Designing a nanobody against SecB

The target is SecB from Pseudomonadota, a chaperone that keeps proteins unfolded until they are exported.

Target sequence: HFMTNGNGAPVEQAAPQLNVLAQYTKDLSFENPNAPASLGQQQQQPAINIQINVGANNLSENEYEVILSIEGKAETGGKVMFSFDLAYAGVFRIVNVPKENLHPLVMIECPRLLFPFAREIVATSVRD

Starting nanobody: QVQLVESGGGLVRTGGSLRLSCAASGSDLSFLLFKWYRQAPGLQREWIATILDRDYINYASSVEGRFTGSRENEETVYLYLNNLEPEDTAVYYCEVLNLPRSEYYWGQGTQVTVSS

In silico complex, binder last:
């Protein structure tokens, strides 16, 4: 909790901090099992099914490895056009955060910060 | 693959100091997280410090203020043991975690003995 004294100044309390220390891909795979058939058939827009999972490992007192796992398939007419699996991670240092806020920060906010980078990796893999 | 070489242990008197080092070598050395542990006879291995990079070093409360970690480069870390006491006698181990690969490597340990 943030506290102030009688004149509105913060009372000897360090501000909450969230620092991203590193980011990296832990796993990336991409498959196009029906090429060239999938490439030669101009059908309706593919149905995209995405599953996202978040994991976290406590690396040290204030450091967490947060892993954003994205699994997906694109299908048209029952045929898989492509599938992918990405495990994208970041190392976060989190200090001065109340205990009740730590879990949402690690499991929701940290993955949210990683998501744009993970999305770009997936997008690049699909275009290639 | 990572190989670890620990050094710097030895016999020292109460109040003395030592510098331990851990050097990693091999292939695929990106994003290494170094940790120091110690294990006294008959006890469980105890975490001492985590060194992610030069600016992010955490210590166990039992050694904070007396032990200082540092990172020379991507492959080498030190642990400075100051104001040593007999209860600091232990084998000190370096662990390296290759974060992208989720692979753990341990050194063989270096003995620190503190005499009264």
């Amino acid at each position: 909790h943030f506290m102030t004294n009688g004149n509105g100044a913060p009372v000897e309390q360090a501000a909450p901090q969230l620092n991203v220390l590193a980011q990296y891909t832990k796993d990336l795979s991409f498959e196009n099992p029906n090429a060239p058939a999938s490439l030669g058939q101009q059908q309706q827009q593919p149905a995209i099914n995405i599953q996202i999972n978040v994991g976290a490992n406590n690396l040290s007192e204030n450091e967490y490895e947060v892993i954003l796992s994205i699994e997906g398939k694109a299908e048209t007419g029952g045929k898989v056009m492509f599938s992918f699996d990405l495990a994208y991670a970041g190392v976060f240092r989190i200090v001065n955060v109340p205990k009740e806020n730590l879990h949402p920060l690690v499991m929701i906010e940290c993955p949210r910060l990683l998501f744009p980078f993970a999305r770009e990796i997936v997008a690049t893999s699909v275009r290639d | 693959q990572v190989q670890l070489v620990e050094s710097g242990g030895g016999l020292v008197r109460t109040g003395g100091s030592l510098r331990l080092s851990c050097a990693a070598s091999g292939s695929d050395l990106s994003f290494l997280l170094f940790k120091w542990y110690r294990q006294a006879p008959g006890l469980q291995r105890e975490w001492i410090a985590t060194i992610l990079d030069r600016d992010y070093i955490n210590y166990a409360s039992s050694v904070e203020g007396r032990f200082t970690g540092s990172r020379e480069n991507e492959e080498t870390v030190y642990l400075y043991l100051n104001n040593l006491e007999p209860e600091d006698t232990a084998v000190y181990y370096c662990e390296v975690l290759n974060l992208p690969r989720s692979e753990y490597y341990w050194g063989q340990g270096t003995q620190v003995t503190v005499s009264s």

The site is a strand surface formed by target residues N19 to A22, Y24, K26, L59, S60, E63, E65, V91 and R93, together with E61 and N62 in a loop. Numbering runs sequentially along each chain, without an antibody scheme. All structures and outcomes here are computed by a prediction model, and real binding may differ.

Problem: The first variant combines L33R, T50I and L99F. In the starting nanobody, L33 rests against target L59, and T50 hydrogen-bonds to target S60. L99 touches target Y24 and L59 while its backbone bonds to K26. How does the variant compare?

Solution: Predicted affinity is far lower, and the starting design is kept. The model cannot place the variant reliably, so there are no new contacts to read. A charge beside a leucine and a lost hydroxyl are both plausible costs.

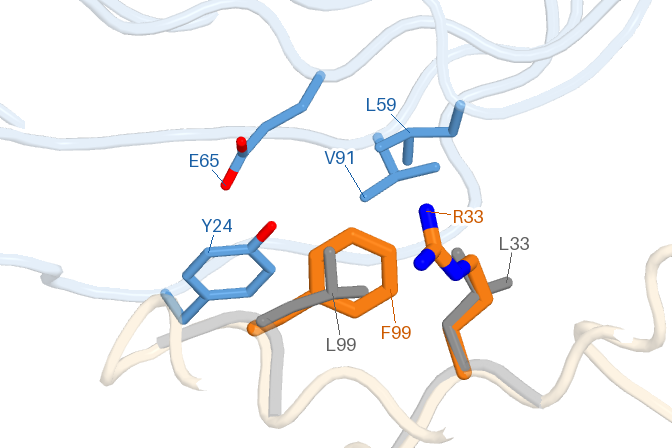
Binder L99F and L33R, laid onto the earlier pose near target Y24, L59, E65 and V91, with old side chains gray, new ones orange and target residues blue. Only one of the repeated predictions is pictured each time, with dashes for its possible hydrogen bonds; the description keeps to bonds found in a majority of the models.

Problem: What follows from D55E, N58S and L99P? Binder D55 has no lasting target contact, N58 hydrogen-bonds to target S60 and E63, and L99 lies against target Y24 and L59.

Solution: The combination is predicted to be strongly beneficial, and all three mutations are carried forward. Neither E55 nor S58 holds a steady contact. P99 keeps the backbone bond to target K26 and the contact with L59. Elsewhere, binder F31 gains target V91, K35 settles against S60, and L97 reaches L59. Proline may stiffen CDR3 in a suitable shape, though its share of the gain is not isolated.

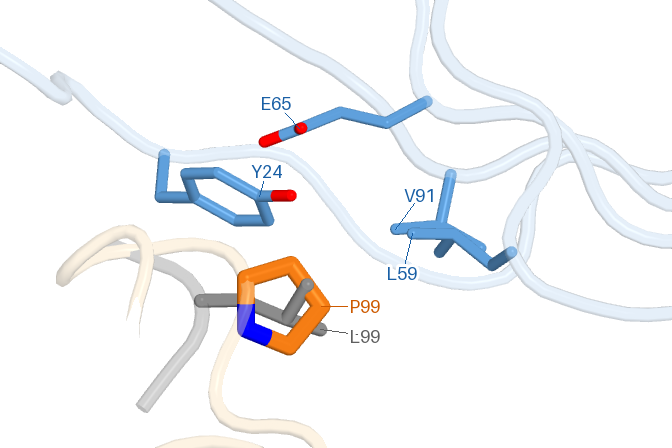
Binder L99P with target Y24, L59, E65 and V91.

Problem: In the best design so far, F31 covers target A22 and V91, K35 bonds to the backbone of target L59 and touches S60, and L97 meets the L59 side chain. What do F31S, K35H and L97W do?

Solution: They are predicted to be highly deleterious and are dropped. No dependable complex emerges. Serine probably leaves a nonpolar patch uncovered, histidine lacks the reach of lysine, and tryptophan may crowd target L59.

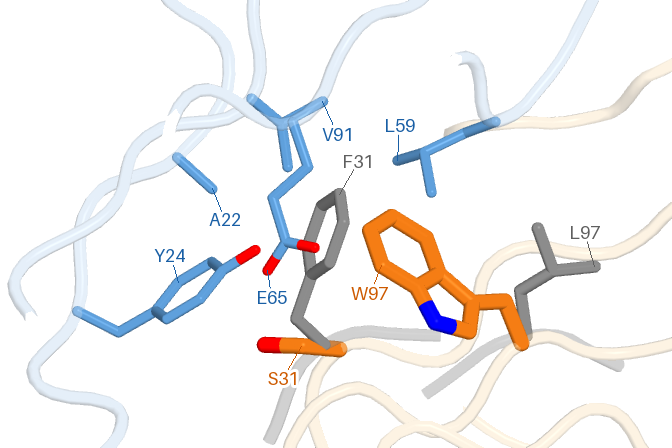
Binder F31S and L97W, overlaid on the earlier pose beside target A22, Y24, L59 and V91.

Problem: Next come L52Q, P99K and Y104V. Binder L52 contacts target L21, P99 engages target K26 and L59, and Y104 has no persistent partner. Which way does the prediction move?

Solution: Predicted affinity falls sharply, leaving the best design so far unchanged. The binding position becomes uncertain. Two nonpolar contact residues turn polar, and the new lysine could also be repelled by target K26.

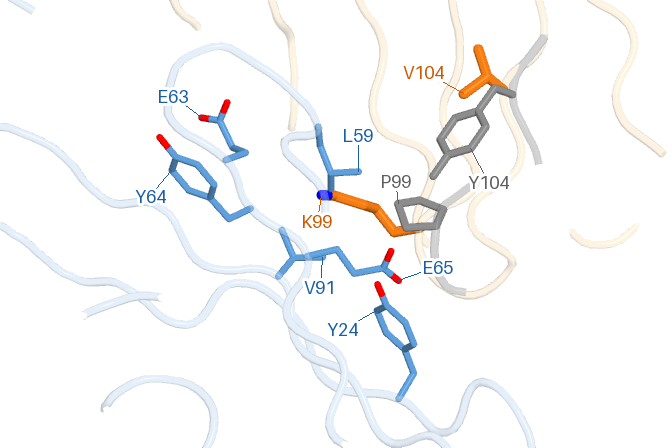
Binder P99K and Y104V, overlaid on the earlier pose near target Y24, L59, E63 and E65.

Problem: Binder L33 now only grazes target E63, while Y56 lies against target R93 and L97 against target L59. How does a variant with L33M, Y56D and L97F fare?

Solution: It is set aside with much lower predicted affinity and no trustworthy pose. Aspartate could in principle pair with arginine, but it is short, lacks the broad face of tyrosine, and would sit near acidic target E63. The other two mutations may also contribute.

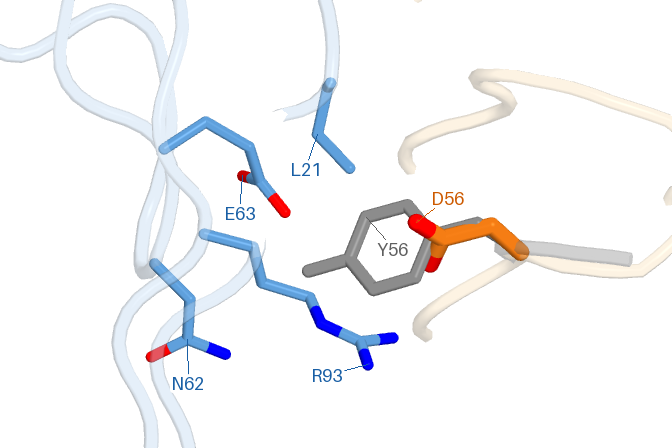
Binder Y56D, overlaid on the earlier pose with target L21, N62, E63 and R93.

Problem: Consider T50D, L52I and S58I, all in CDR2. T50 hydrogen-bonds to target S60, L52 touches target L21, and S58 makes no steady contact. What is the effect?

Solution: The set is predicted to be strongly deleterious and is not kept. The model finds no clear docking arrangement. One likely difficulty is that D50 brings negative charge toward target E61 and E63.

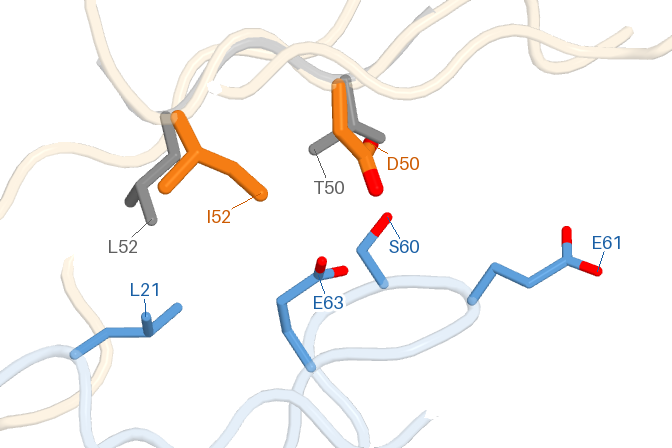
Binder T50D and L52I, overlaid on the earlier pose beside target L21, S60, E61 and E63.

Problem: What happens with I57L, P99I and P100Q? Binder I57 has no regular target contact, P99 meets target K26 and L59, and P100 sits against the ring of target Y24.

Solution: Predicted affinity is far lower, so the variant is discarded. Its placement is unresolved. Removing both prolines plausibly loosens CDR3 and gives up a good nonpolar partner for the target tyrosine.

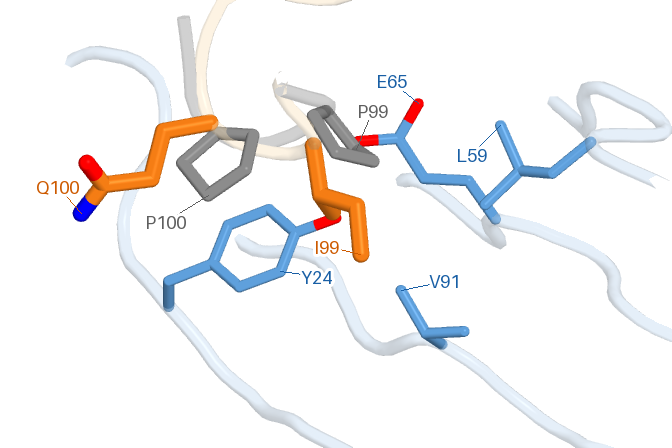
Binder P99I and P100Q, overlaid on the earlier pose near target Y24, L59, E65 and V91.

Problem: L33F, K35Y and P99Y introduce aromatic rings. L33 brushes target E63, K35 bonds to the target L59 backbone and touches S60, and P99 contacts target L59 and K26. How does the interface respond?

Solution: The result is a large drop in predicted affinity, and the best design so far stands. No reliable pose remains. There may be too little room around target L59 for these rings, and the lysine's hydrogen-bonding amine is gone as well.

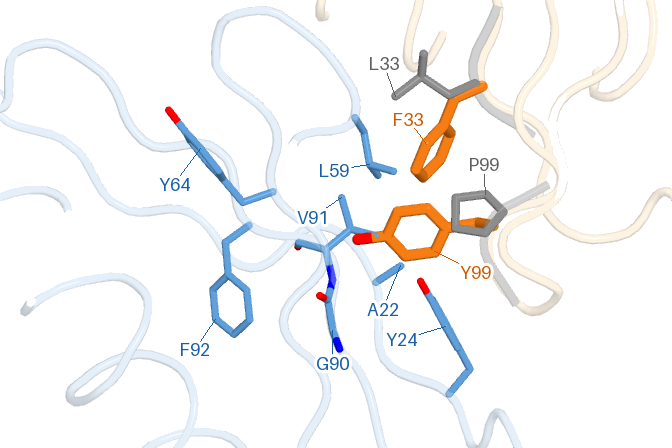
Binder P99Y and L33F, overlaid on the earlier pose among target A22, Y24, L59 and V91.

Problem: Binder F31 rests on target A22 and V91, L33 lightly touches target E63, and S102 hydrogen-bonds to target K26. What comes of F31N, L33I and S102Y?

Solution: Together they are predicted to be very deleterious, and this variant goes no further. The model cannot settle on a complex. Asparagine is probably a poor cover for the nonpolar patch, and tyrosine holds its hydroxyl much farther out than serine does. The effect of L33I cannot be read separately.

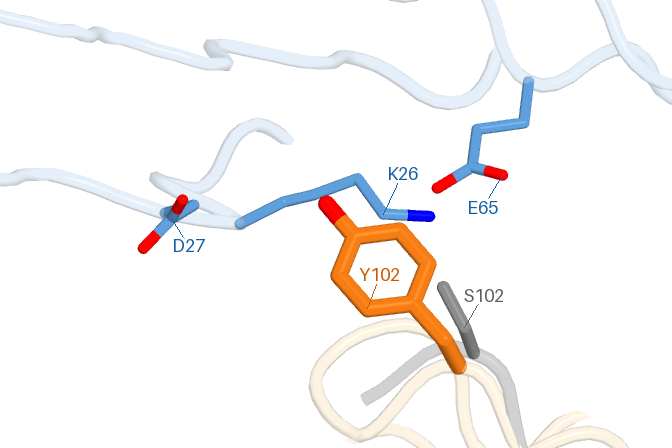
Binder S102Y, overlaid on the earlier pose with target K26, D27 and E65.

Problem: D53P is a single mutation in CDR2, at a residue with no steady target contact. Does it matter?

Solution: It is predicted to be beneficial and joins the best design so far. P53 makes no lasting contact either, but binder F31 now also reaches target L21. The effect appears indirect: proline may shape the loop, or removing a negative charge may help near an acidic site.

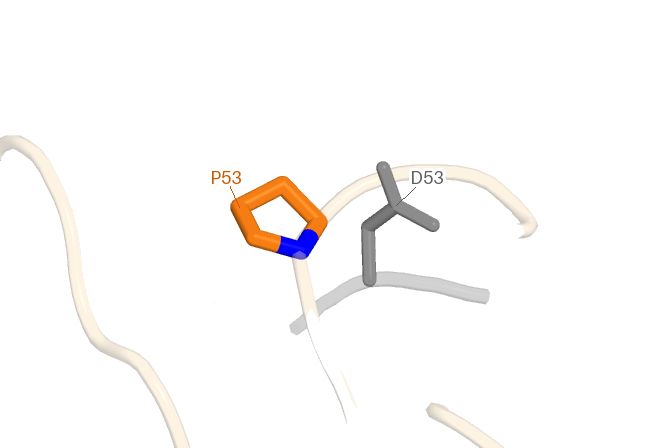
Binder D53P, with no target residue close enough to be drawn.

Problem: Binder Y56 now spans target L21 and R93, P100 touches target Y24, and S102 bonds to target K26. What do the smaller residues of Y56T, P100G and S102G bring?

Solution: Predicted affinity is much lower, and the mutations are left behind. The pose is too uncertain to inspect. Each removes side-chain atoms from a contact position, and the glycines probably make CDR3 more flexible.

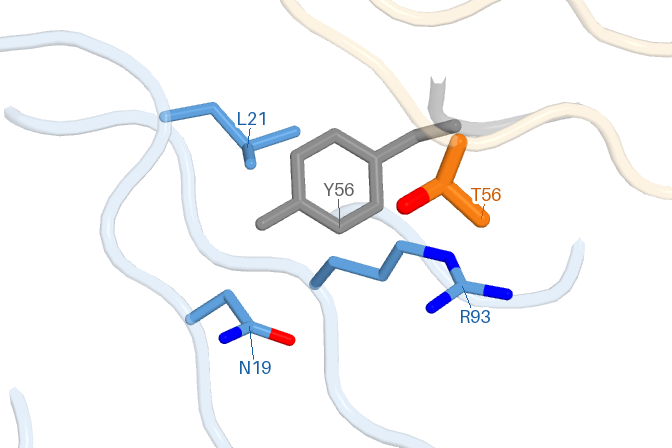
Binder Y56T, overlaid on the earlier pose near target N19, L21 and R93.

Problem: Take K35D, S58L and S102Y. Binder K35 engages target S60 and the L59 backbone, S58 has no steady partner, and S102 bonds to target K26. What is the outcome?

Solution: This variant is predicted to be severely deleterious and is rejected. It yields no credible pose. Aspartate cannot donate the hydrogen bond that lysine does, and it reverses the charge near the target's glutamates. S102Y again appears in an unfavorable set, without being tested alone.

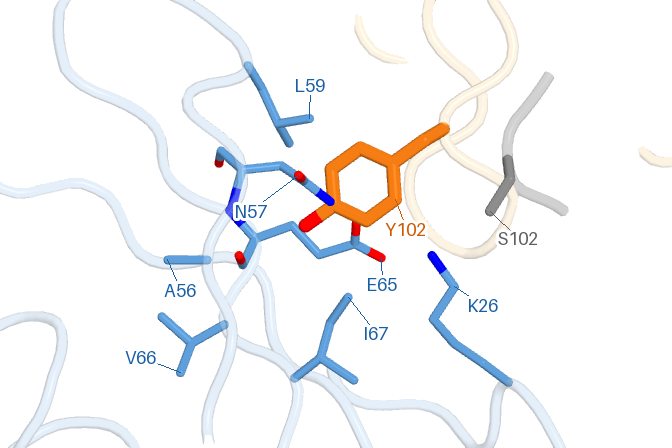
Binder S102Y, overlaid on the earlier pose beside target K26, N57, L59 and E65.

Problem: P100A alone replaces the binder proline that lies against target Y24 with another small nonpolar residue. What changes?

Solution: Predicted affinity drops steeply, so P100 stays. This one mutation is enough to leave the model unsure of the pose. The proline ring likely supplies both a surface for the tyrosine and a restraint on the loop, which would also fit the results for variants carrying glutamine or glycine here.

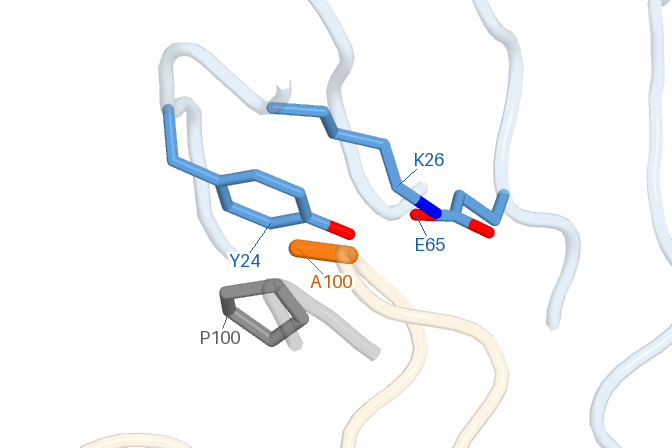
Binder P100A, overlaid on the earlier pose with target Y24, K26 and E65.

Problem: How do L33I, S58N and Y104R fare together? In the best design so far, L33 contacts target L59, S58 has no steady contact, and Y104 just skims target L59.

Solution: Predicted affinity is higher, and all three are carried forward. I33 keeps the contact with target L59, while R104 has no lasting partner. N58, the starting residue restored, hydrogen-bonds to target E61 and E63. The pose shifts, and binder T50 loses its bond to target S60 as L52 leaves target L21. The amide's bonds to the glutamates may outweigh those losses, but no single mutation can be credited.

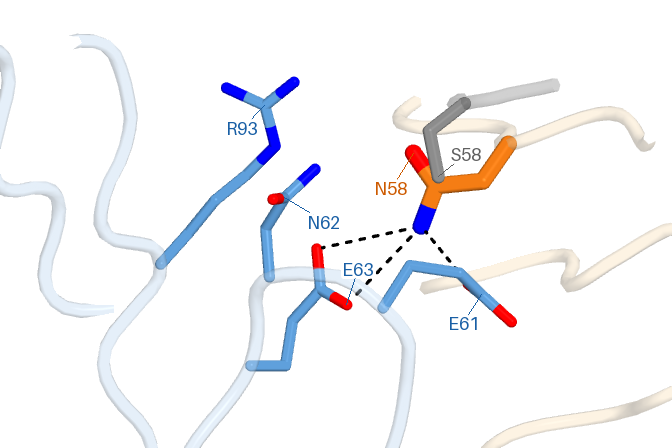
Binder S58N with target E61, N62, E63 and R93.

Problem: In the shifted pose, binder L52 lies against target E63, R54 touches target L21 and bonds to its backbone, and Y56 contacts target L21 and R93. What is the effect of L52R, R54Y and Y56F?

Solution: The combination is predicted to be strongly deleterious and is not adopted. The model gives no firm placement. Although arginine at 52 might pair with target E63, it may not fit there, and replacing R54 probably costs the backbone bond.

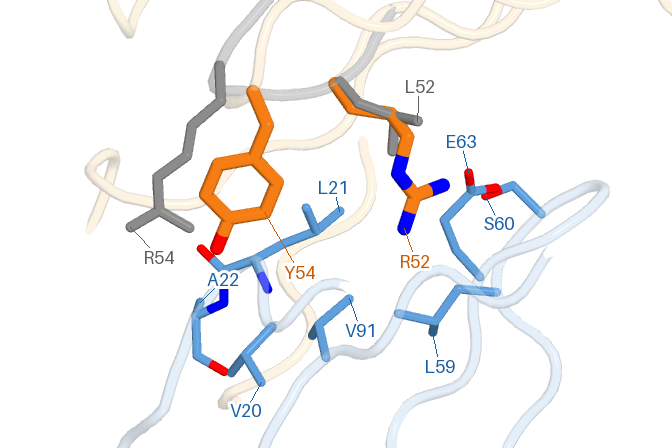
Binder L52R and R54Y, overlaid on the earlier pose near target L21, A22, L59 and E63.

The best design overall carries L33I, D53P, D55E, L99P and Y104R. Its modelled interface is confident, and its predicted affinity is far higher than that of the starting nanobody.

Final nanobody: QVQLVESGGGLVRTGGSLRLSCAASGSDLSFLIFKWYRQAPGLQREWIATILPREYINYASSVEGRFTGSRENEETVYLYLNNLEPEDTAVYYCEVLNPPRSERYWGQGTQVTVSS

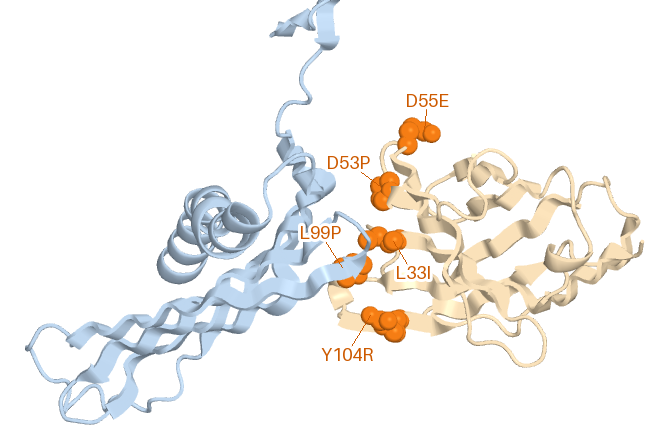
The whole final complex, with the target pale blue, the binder pale orange and side chains that differ from the start as orange spheres.

The predictions favor a binder that covers SecB's nonpolar strand residues closely. An aromatic F31 lies over target L21, A22 and V91, and Y56 spans target L21 and R93. Compact aliphatic I33, L97 and P99 surround target L59, while P100 meets target Y24. Proline is favored at 100 and at noncontacting 53, the two positions tested alone.

Around these contacts, the predictions favor well-placed hydrogen bonds. Binder K35 and R54 reach the target backbone at L59 and L21, and small S102 and the P99 backbone hold target K26. Binder N58, T50 and framework W47 bond to target E61, with N58 also bonding to E63, against which L52 rests.

The predictions argue most directly against replacing P100. They also suggest avoiding bulky rings around target L59, small polar residues at binder 31 and 56, and acidic residues at binder 35 and 50, although these cautions come from combined mutations and are less certain.